Mutating a nanobody against the glycine cleavage system H protein

Target, the glycine cleavage system H protein from Aquificota: MEFPEDLLYTREHTWARQEEDGRVVIGVTEFVQRELGEISYVELPPEGEKVSQMEVIGSVESLRGVTEIYSPLSGTVMEVNELLLDDPTVINDDPYGEGWIAVVELEDPSELDRLMDAWDYQALIERELEGFSLEDDEEE

Starting nanobody, numbered sequentially along the chain: QVQLQESGGGLVQAGGSLRLSCAASGSDFSTLEVGWYRQAPGKQREFVAISKGDRTDVAGSVKGRFTISRDNAKNTVYLQMNSLEPEDTAVYYCNVLDDEGMYWGQGTQVTVSA

Here is the predicted structure of the unmutated complex.
């Protein structure tokens, strides 16, 4: 499983890439596409929508279930990846590249300090993979 | 902000035991996920053990030899390491995951001699 070092991550398995000019590209991690298998539908946020850090902004769906997309950062949705409306399996093939979800104009740069780097996110994934045998109905 | 202090590392012969401690300050430890990780020279970091609430688990490679436990009154998590092998030689890190992020200790060296 890959953990690109140029990205920041959330506990809810979304990633953020800082771009020039204060934009941030966001998507779901490889962990999400592994858990869902072949993705059949993506609900994208509307362009122009204002979102808050860790707000649900969309969803990713497969035959195995639905995963909500949580925004890693507060800001305004400037662009969405409409390719996913035609071919959501792009997320399966390239979750960190062509499978991007939205571009957000960052409202508060200090929110980046609350995100995980690849080192921290990898530790989270390692404990979640070991915790699958201990997993129960807890969901908060 | 949570602050972490590991202790209990050292040199031990193969077959011996050590008990590592991870003490936390700055937050109520009872609500925290606490993990142990290790990194040997030239190797990737690996997961060792986790404590979340009343649940615990250890990595397959140390199952039956390592036990994680917690004393919430002291804000301390312990890693009991028994039947140590030279392959257990590494820097051991505790970490904590809370609502604000993930925090790491500085690590403690464990060296197991043949």
């Amino acid at each position: 499983m890959e953990f690109p070092e140029d990205l920041l991550y959330t506990r809810e398995h979304t990633w953020a890439r800082q771009e020039e000019d204060g934009r941030v590209v966001i998507g779901v991690t490889e962990f999400v596409q592994r858990e869902l298998g072949e993705i059949s539908y993506v609900e994208l946020p509307p362009e122009g929508e204002k979102v808050s850090q860790m707000e649900v902004i969309g969803s990713v769906e497969s035959l195995r279930g639905v995963t909500e997309i949580y925004s890693p950062l507060s800001g305004t949705v400037m662009e969405v990846n409409e390719l996913l409306l035609d071919d959501p399996t792009v997320i399966n093939d390239d979750p960190y590249g062509e499978g991007w979800i939205a571009v957000v104009e960052l409202e508060d740069p200090s929110e980046l300090d609350r995100l995980m780097d690849a080192w921290d996110y990898q530790a989270l994934i390692e404990r979640e993979l070991e915790g699958f045998s201990l997993e129960d109905d807890e969901e908060e | 902000q949570v602050q972490l202090q590991e202790s209990g590392g050292g040199l031990v012969q193969a077959g011996g035991s050590l008990r590592l401690s991870c003490a936390a300050s700055g937050s109520d430890f009872s609500t925290l996920e606490v993990g142990w990780y290790r990194q040997a020279p030239g190797k990737q970091r690996e997961f060792v053990a986790i404590s979340k609430g009343d649940r615990t688990d250890v990595a397959g490679s140390v199952k039956g030899r390592f036990t994680i436990s917690r004393d919430n009154a002291k804000n301390t998590v312990y890693l009991q390491m028994n039947s140590l092998e030279p392959e257990d030689t590494a820097v051991y890190y505790c970490n904590v995951l809370d609502d604000e992020g993930m925090y790491w200790g500085q690590g403690t060296q464990v060296t197991v001699s043949a």

All structures and outcomes here were computed rather than measured, so read each binding effect as a prediction.

Trial 1. For the binder's Leu97Ser variant, the predicted verdict was a badly impaired binder. Leu97, in CDR3, had rested against Arg11 in a target loop. With serine, the nanobody could not be placed reliably on the target, so there were no new contacts to inspect. A small polar side chain plausibly gave up useful packing.

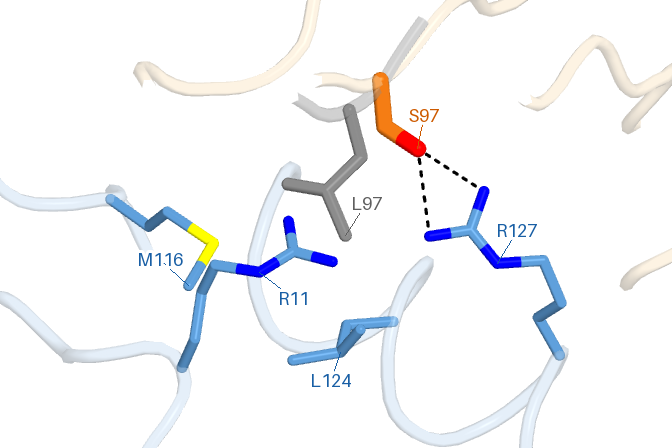
Leu97Ser, with the old side chain in gray, the new one in orange, and target Arg11, Met116, Leu124 and Arg127 in blue. Each close-up shows one of several predicted models, with close polar atoms joined by dashes; some don't hold up in repeat predictions, and the text doesn't count them.

Trial 2. With Lys52Tyr in CDR2, the modeled binder appeared to bind less tightly than the baseline. Lys52 had no consistent partner, whereas tyrosine lay against target Phe132. That added contact did not explain the decline, though losing a positive charge near the target's acidic tail may have mattered.

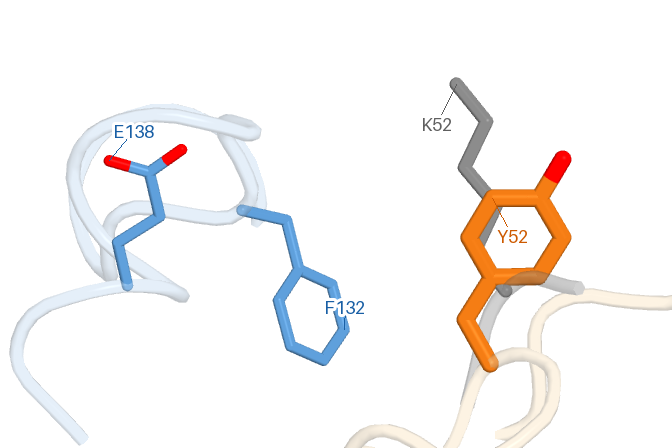
Lys52Tyr beside target Phe132 and Glu138.

Trial 3. Modeling suggested that Leu97Tyr cost the binder much of its affinity. Leucine's contact with target Arg11 again gave way to a complex with no dependable arrangement. Since both serine and a bulky aromatic fared poorly, this position probably needed a medium-sized aliphatic side chain.

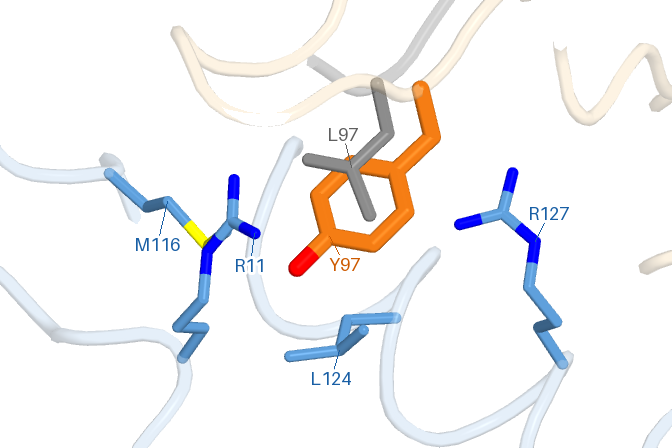
Leu97Tyr among target Arg11, Met116, Leu124 and Arg127.

Trial 4. The Val58Leu variant, altered in CDR2, was predicted to be an impaired binder. Valine had only grazed target Glu130, and leucine made no lasting contact. So small a difference explained little, although the beta-branched valine may have supported the local backbone better.

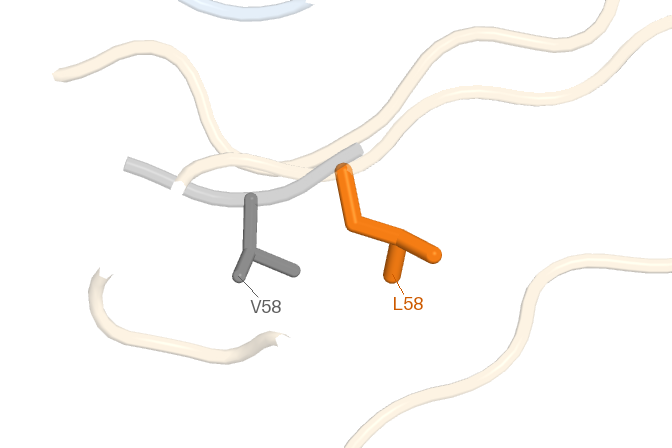
Val58Leu, with no target residue close enough to draw.

Trial 5. With Arg55Ser in CDR2, the binder was predicted to bind about as tightly as before. Arginine's salt bridge to target Asp136 was replaced by serine's contact with target Phe132. Either the bridge was worth little or the new contact offset its loss. The baseline kept Arg55.

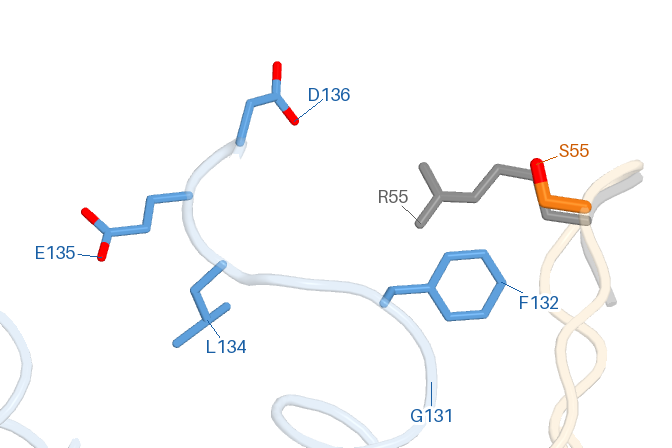
Arg55Ser near target Gly131, Phe132, Leu134, Glu135 and Asp136.

Trial 6. Modeling suggested that, with Asn95Asp and Leu97Ile together in CDR3, the binder lost affinity. Asn95's hydrogen bond to target Arg127 became a salt bridge, and Ile97 reached Arg127 while preserving the contact with target Arg11. These seemingly favorable contacts did not account for the loss. Stripping water from the new charge or changing the branching at 97 could have been costly, but neither mutation was tested alone.

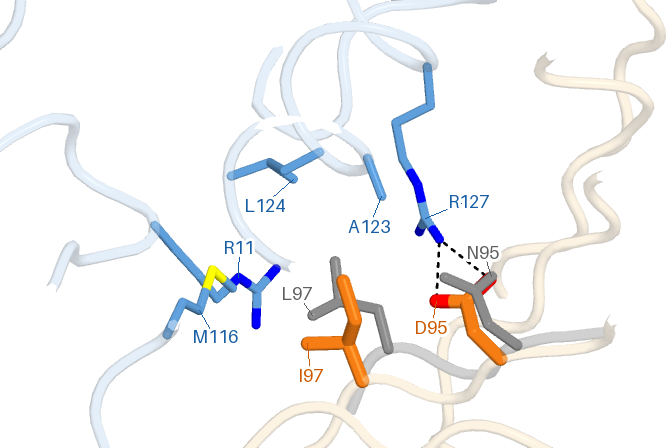
Asn95Asp and Leu97Ile with target Arg11, Met116, Ala123, Leu124 and Arg127.

Trial 7. For Arg55Leu, the computed verdict was an equivalent binder, and the baseline stayed unchanged. Like serine, leucine traded the salt bridge with target Asp136 for contact with target Phe132. Three very different side chains performed similarly, suggesting a tolerant position.

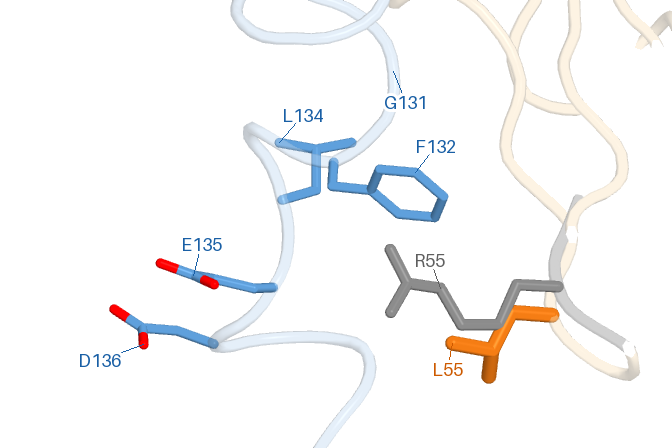
Arg55Leu alongside target Phe132, Leu134 and Asp136.

Trial 8. With Glu100Gln in CDR3, the modeled binder appeared to hold the target about as tightly. Both side chains merely brushed target Arg114, so the negative charge seemed to offer little net benefit in this pose. The mutation was not kept.

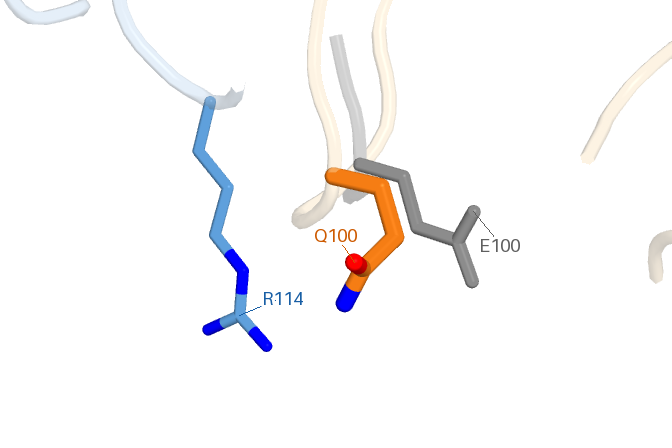
Glu100Gln next to target Arg114.

Trial 9. Modeling suggested that combining Asp57Tyr in CDR2 with Met102Trp in CDR3 sharply reduced affinity. Asp57 had skimmed target Glu130 and Ser133, while Met102 had nestled against Asp120, Ala123 and Leu124 on a target helix. The variant had no trustworthy placement. Tryptophan may have been too bulky for a site that suited flexible methionine, but the tyrosine could also have been responsible.

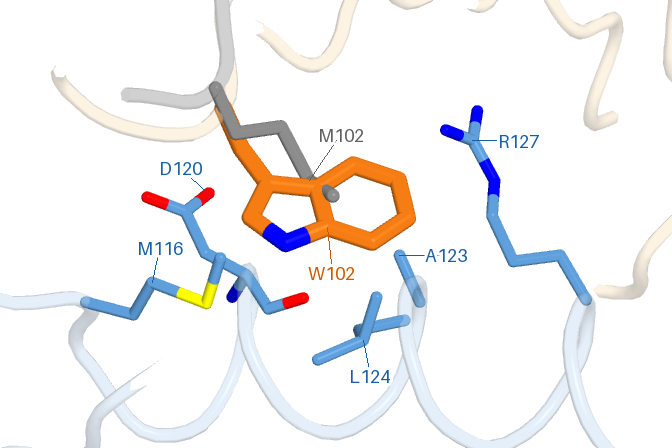
Met102Trp laid onto the earlier design's pose, with target Met116, Asp120, Ala123, Leu124 and Arg127.

Trial 10. The Gly101Ser variant was predicted to be an improved binder and became the baseline. This CDR3 glycine had lacked a stable contact, whereas serine hydrogen-bonded to the backbone of target Arg114. Nearby, the backbone of binder Asp99 gained a hydrogen bond to target Arg11, and binder Glu100 settled against Arg11 and bonded to its backbone. Replacing a flexible glycine may have steadied the whole loop.

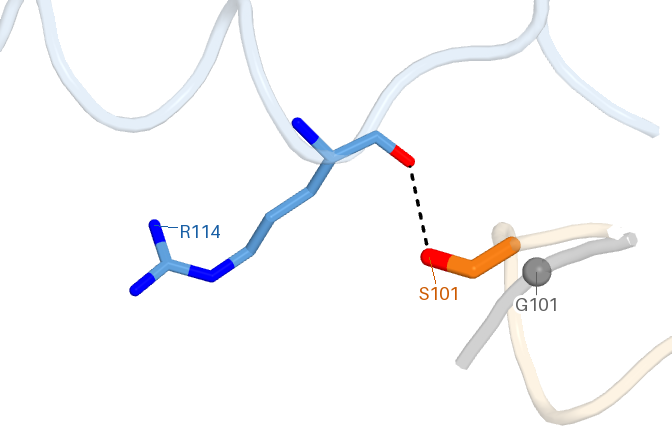
Gly101Ser beside target Arg114.

Trial 11. With Glu33Asp in CDR1 and Asp57Gly in CDR2, the binder was predicted to bind more tightly, and both were carried forward. Glu33 had formed salt bridges with target Arg11 and Arg127, while the shorter aspartate retained only the first. Asp57 had leaned on target Gly131, while glycine lightly touched Gly131 and Phe132. The sparser contacts did not explain the gain, and neither mutation could be credited individually.

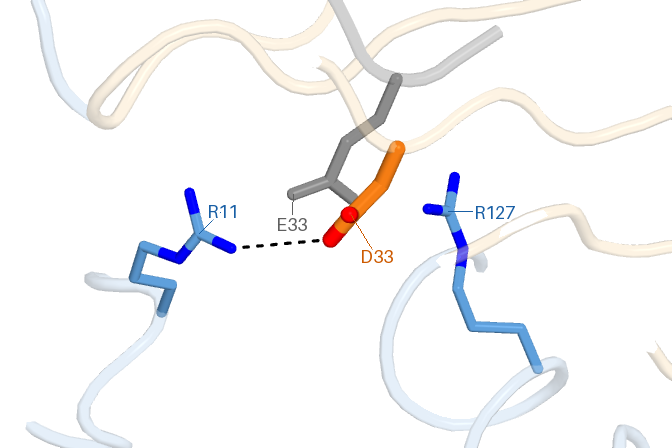
Glu33Asp with target Arg11 and Arg127.

Trial 12. Modeling suggested that, upon Asp33Trp and Asp54His, the binder lost a great deal of affinity. Position 33 exchanged its salt bridge with target Arg11 for packing against target Arg127, while position 54 in CDR2 had no regular partner either way. Binder Asp98 gained a backbone hydrogen bond to Arg11, but binder Phe47 lost contact with target Gly131, and binder Lys52 and Asp99 lost salt bridges to target Glu128 and Arg114, respectively. The large ring may have shifted the interface, though its effect was not isolated.

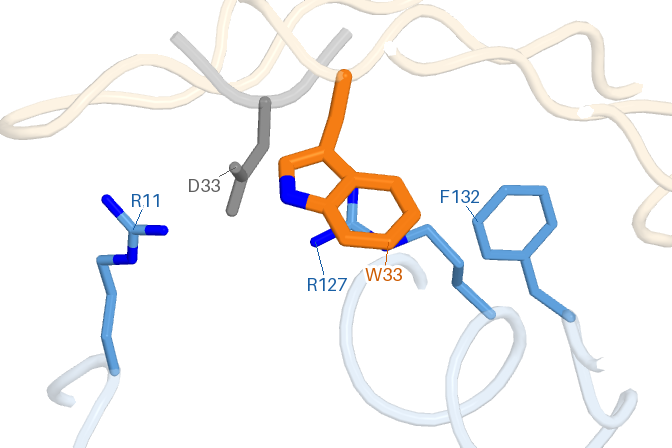
Asp33Trp near target Arg11, Arg127 and Phe132.

Trial 13. For Asp54Asn with Ser101Met, the predicted verdict was an equivalent binder, and neither was kept. Position 54 still had no consistent contact. Methionine replaced serine's hydrogen bond to the target backbone with packing against target Arg114 and Leu115, possibly an even exchange.

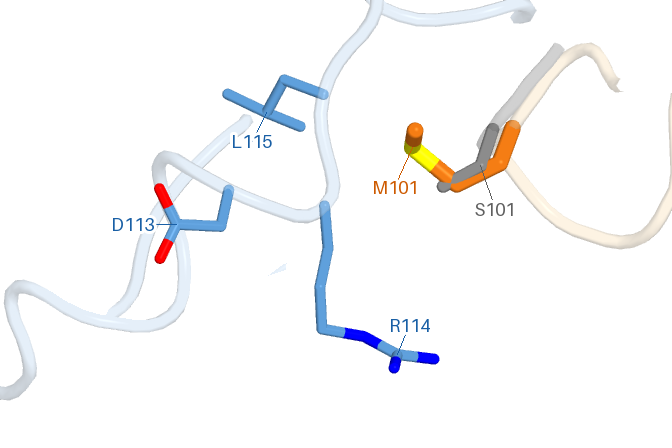
Ser101Met alongside target Asp113, Arg114 and Leu115.

Trial 14. With Glu100Leu, the modeled binder appeared to bind more tightly, making this the new baseline. Glutamate had contacted target Thr10, Arg11 and Met54 and hydrogen-bonded to the Arg11 backbone, but it sat near the like-charged target Glu12. Leucine instead lay against target Gln53, Met54 and Arg114. Nonpolar packing and relief of repulsion probably both helped, since removing the charge with glutamine had made little difference, albeit on an earlier baseline.

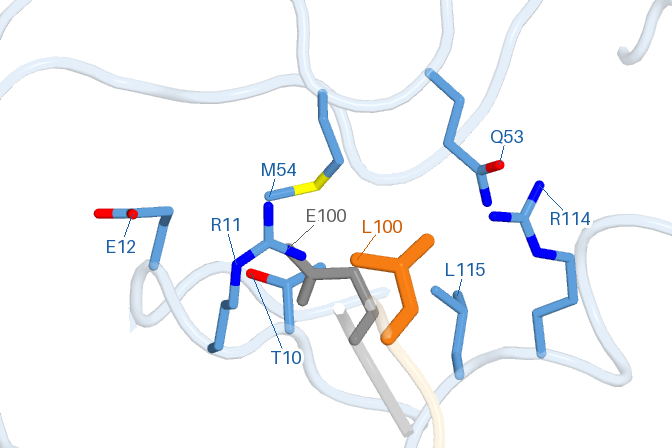
Glu100Leu among target Arg11, Glu12, Gln53, Met54 and Arg114.

Trial 15. Modeling suggested that Gly57Asn together with Leu100Glu caused a large loss of affinity. Unlike glycine with its light touch, Asn57 pressed against target Gly131 and bonded to its backbone, and binder Asn95 gained a hydrogen bond to target Arg127. However, Glu100 returned to target Arg11 and Met54, close to Glu12, and binder Asp99 lost its salt bridge to target Arg114. Undoing the previous mutation likely contributed, while the share due to Asn57 remained unclear.

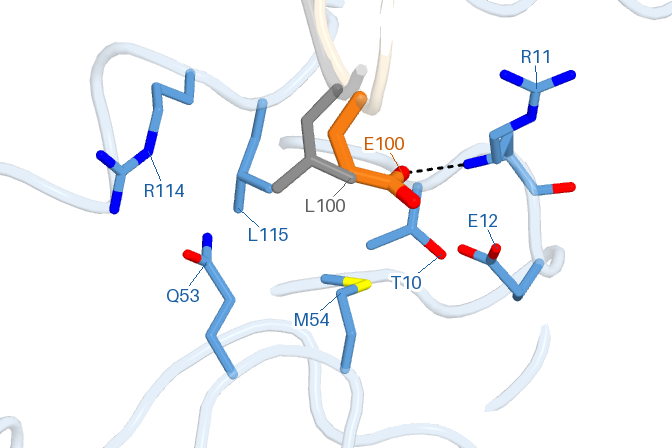
Leu100Glu among target Arg11, Glu12, Gln53, Met54 and Arg114.

Trial 16. The Leu100Arg variant was predicted to be an impaired binder. Arginine preserved leucine's contacts with target Met54 and Arg114 and hydrogen-bonded to target Gln53, but put a positive charge beside Arg114. Target Arg11 gained a salt bridge with binder Asp33 and a hydrogen bond with the backbone of binder Asp98, yet also ended up near the positive binder Lys52. Repulsion may have outweighed the added bonds.

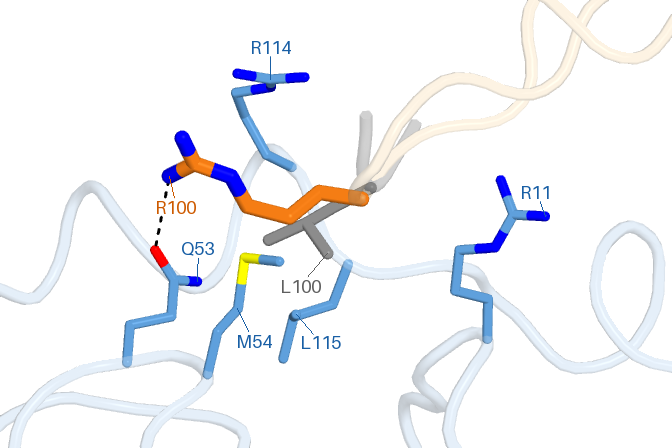
Leu100Arg with target Arg11, Gln53, Met54, Arg114 and Leu115.

The best design carried Glu33Asp, Asp57Gly, Glu100Leu and Gly101Ser, had a confidently modeled interface, and was predicted to bind far better than the start: QVQLQESGGGLVQAGGSLRLSCAASGSDFSTLDVGWYRQAPGKQREFVAISKGDRTGVAGSVKGRFTISRDNAKNTVYLQMNSLEPEDTAVYYCNVLDDLSMYWGQGTQVTVSA

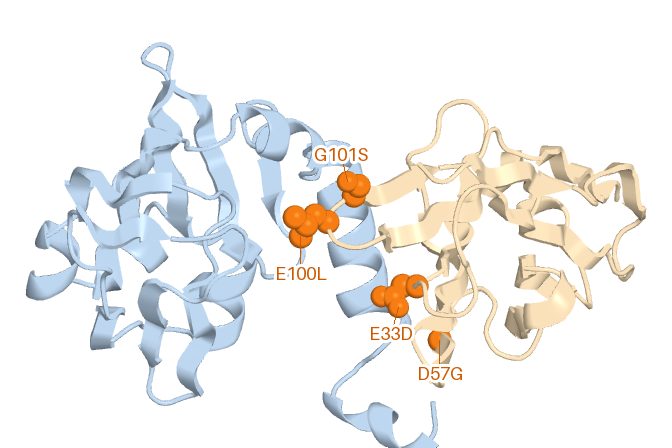
The final complex, with the target in pale blue, the binder in pale orange and the side chains that differ from the start as orange spheres.

Overall, the predictions favored a binder that covered the target's helical face from Trp119 to Gly131 with aromatic and long side chains. Binder Tyr37, Phe47, Met102 and Trp104 supplied packing there, and binder Arg45 formed a salt bridge with target Glu126. None was mutated alone, so their importance was inferred from contacts. Binder Ile50 and Lys52 lay against target Phe132, with the lysine also pairing with target Glu128.

The models also favored acidic partners for the target's arginines: in the final complex, binder Asp33 paired with Arg127, and binder Asp99 with Arg11 and Arg114. Against the target's loops, they preferred leucine at binder positions 97 and 100 and a side chain at 101 able to engage Arg114, such as serine. Val58 was best left alone, Gly57 was favored together with Asp33, and position 55 tolerated variety.

The predictions argued against serine or tyrosine at 97, tyrosine at 52, and either charge at 100, where the target offered both Glu12 and Arg114 as neighbors. Large aromatics at 33, 57 and 102, and Asp95 with Ile97, also looked unfavorable, though that evidence came only from paired mutations.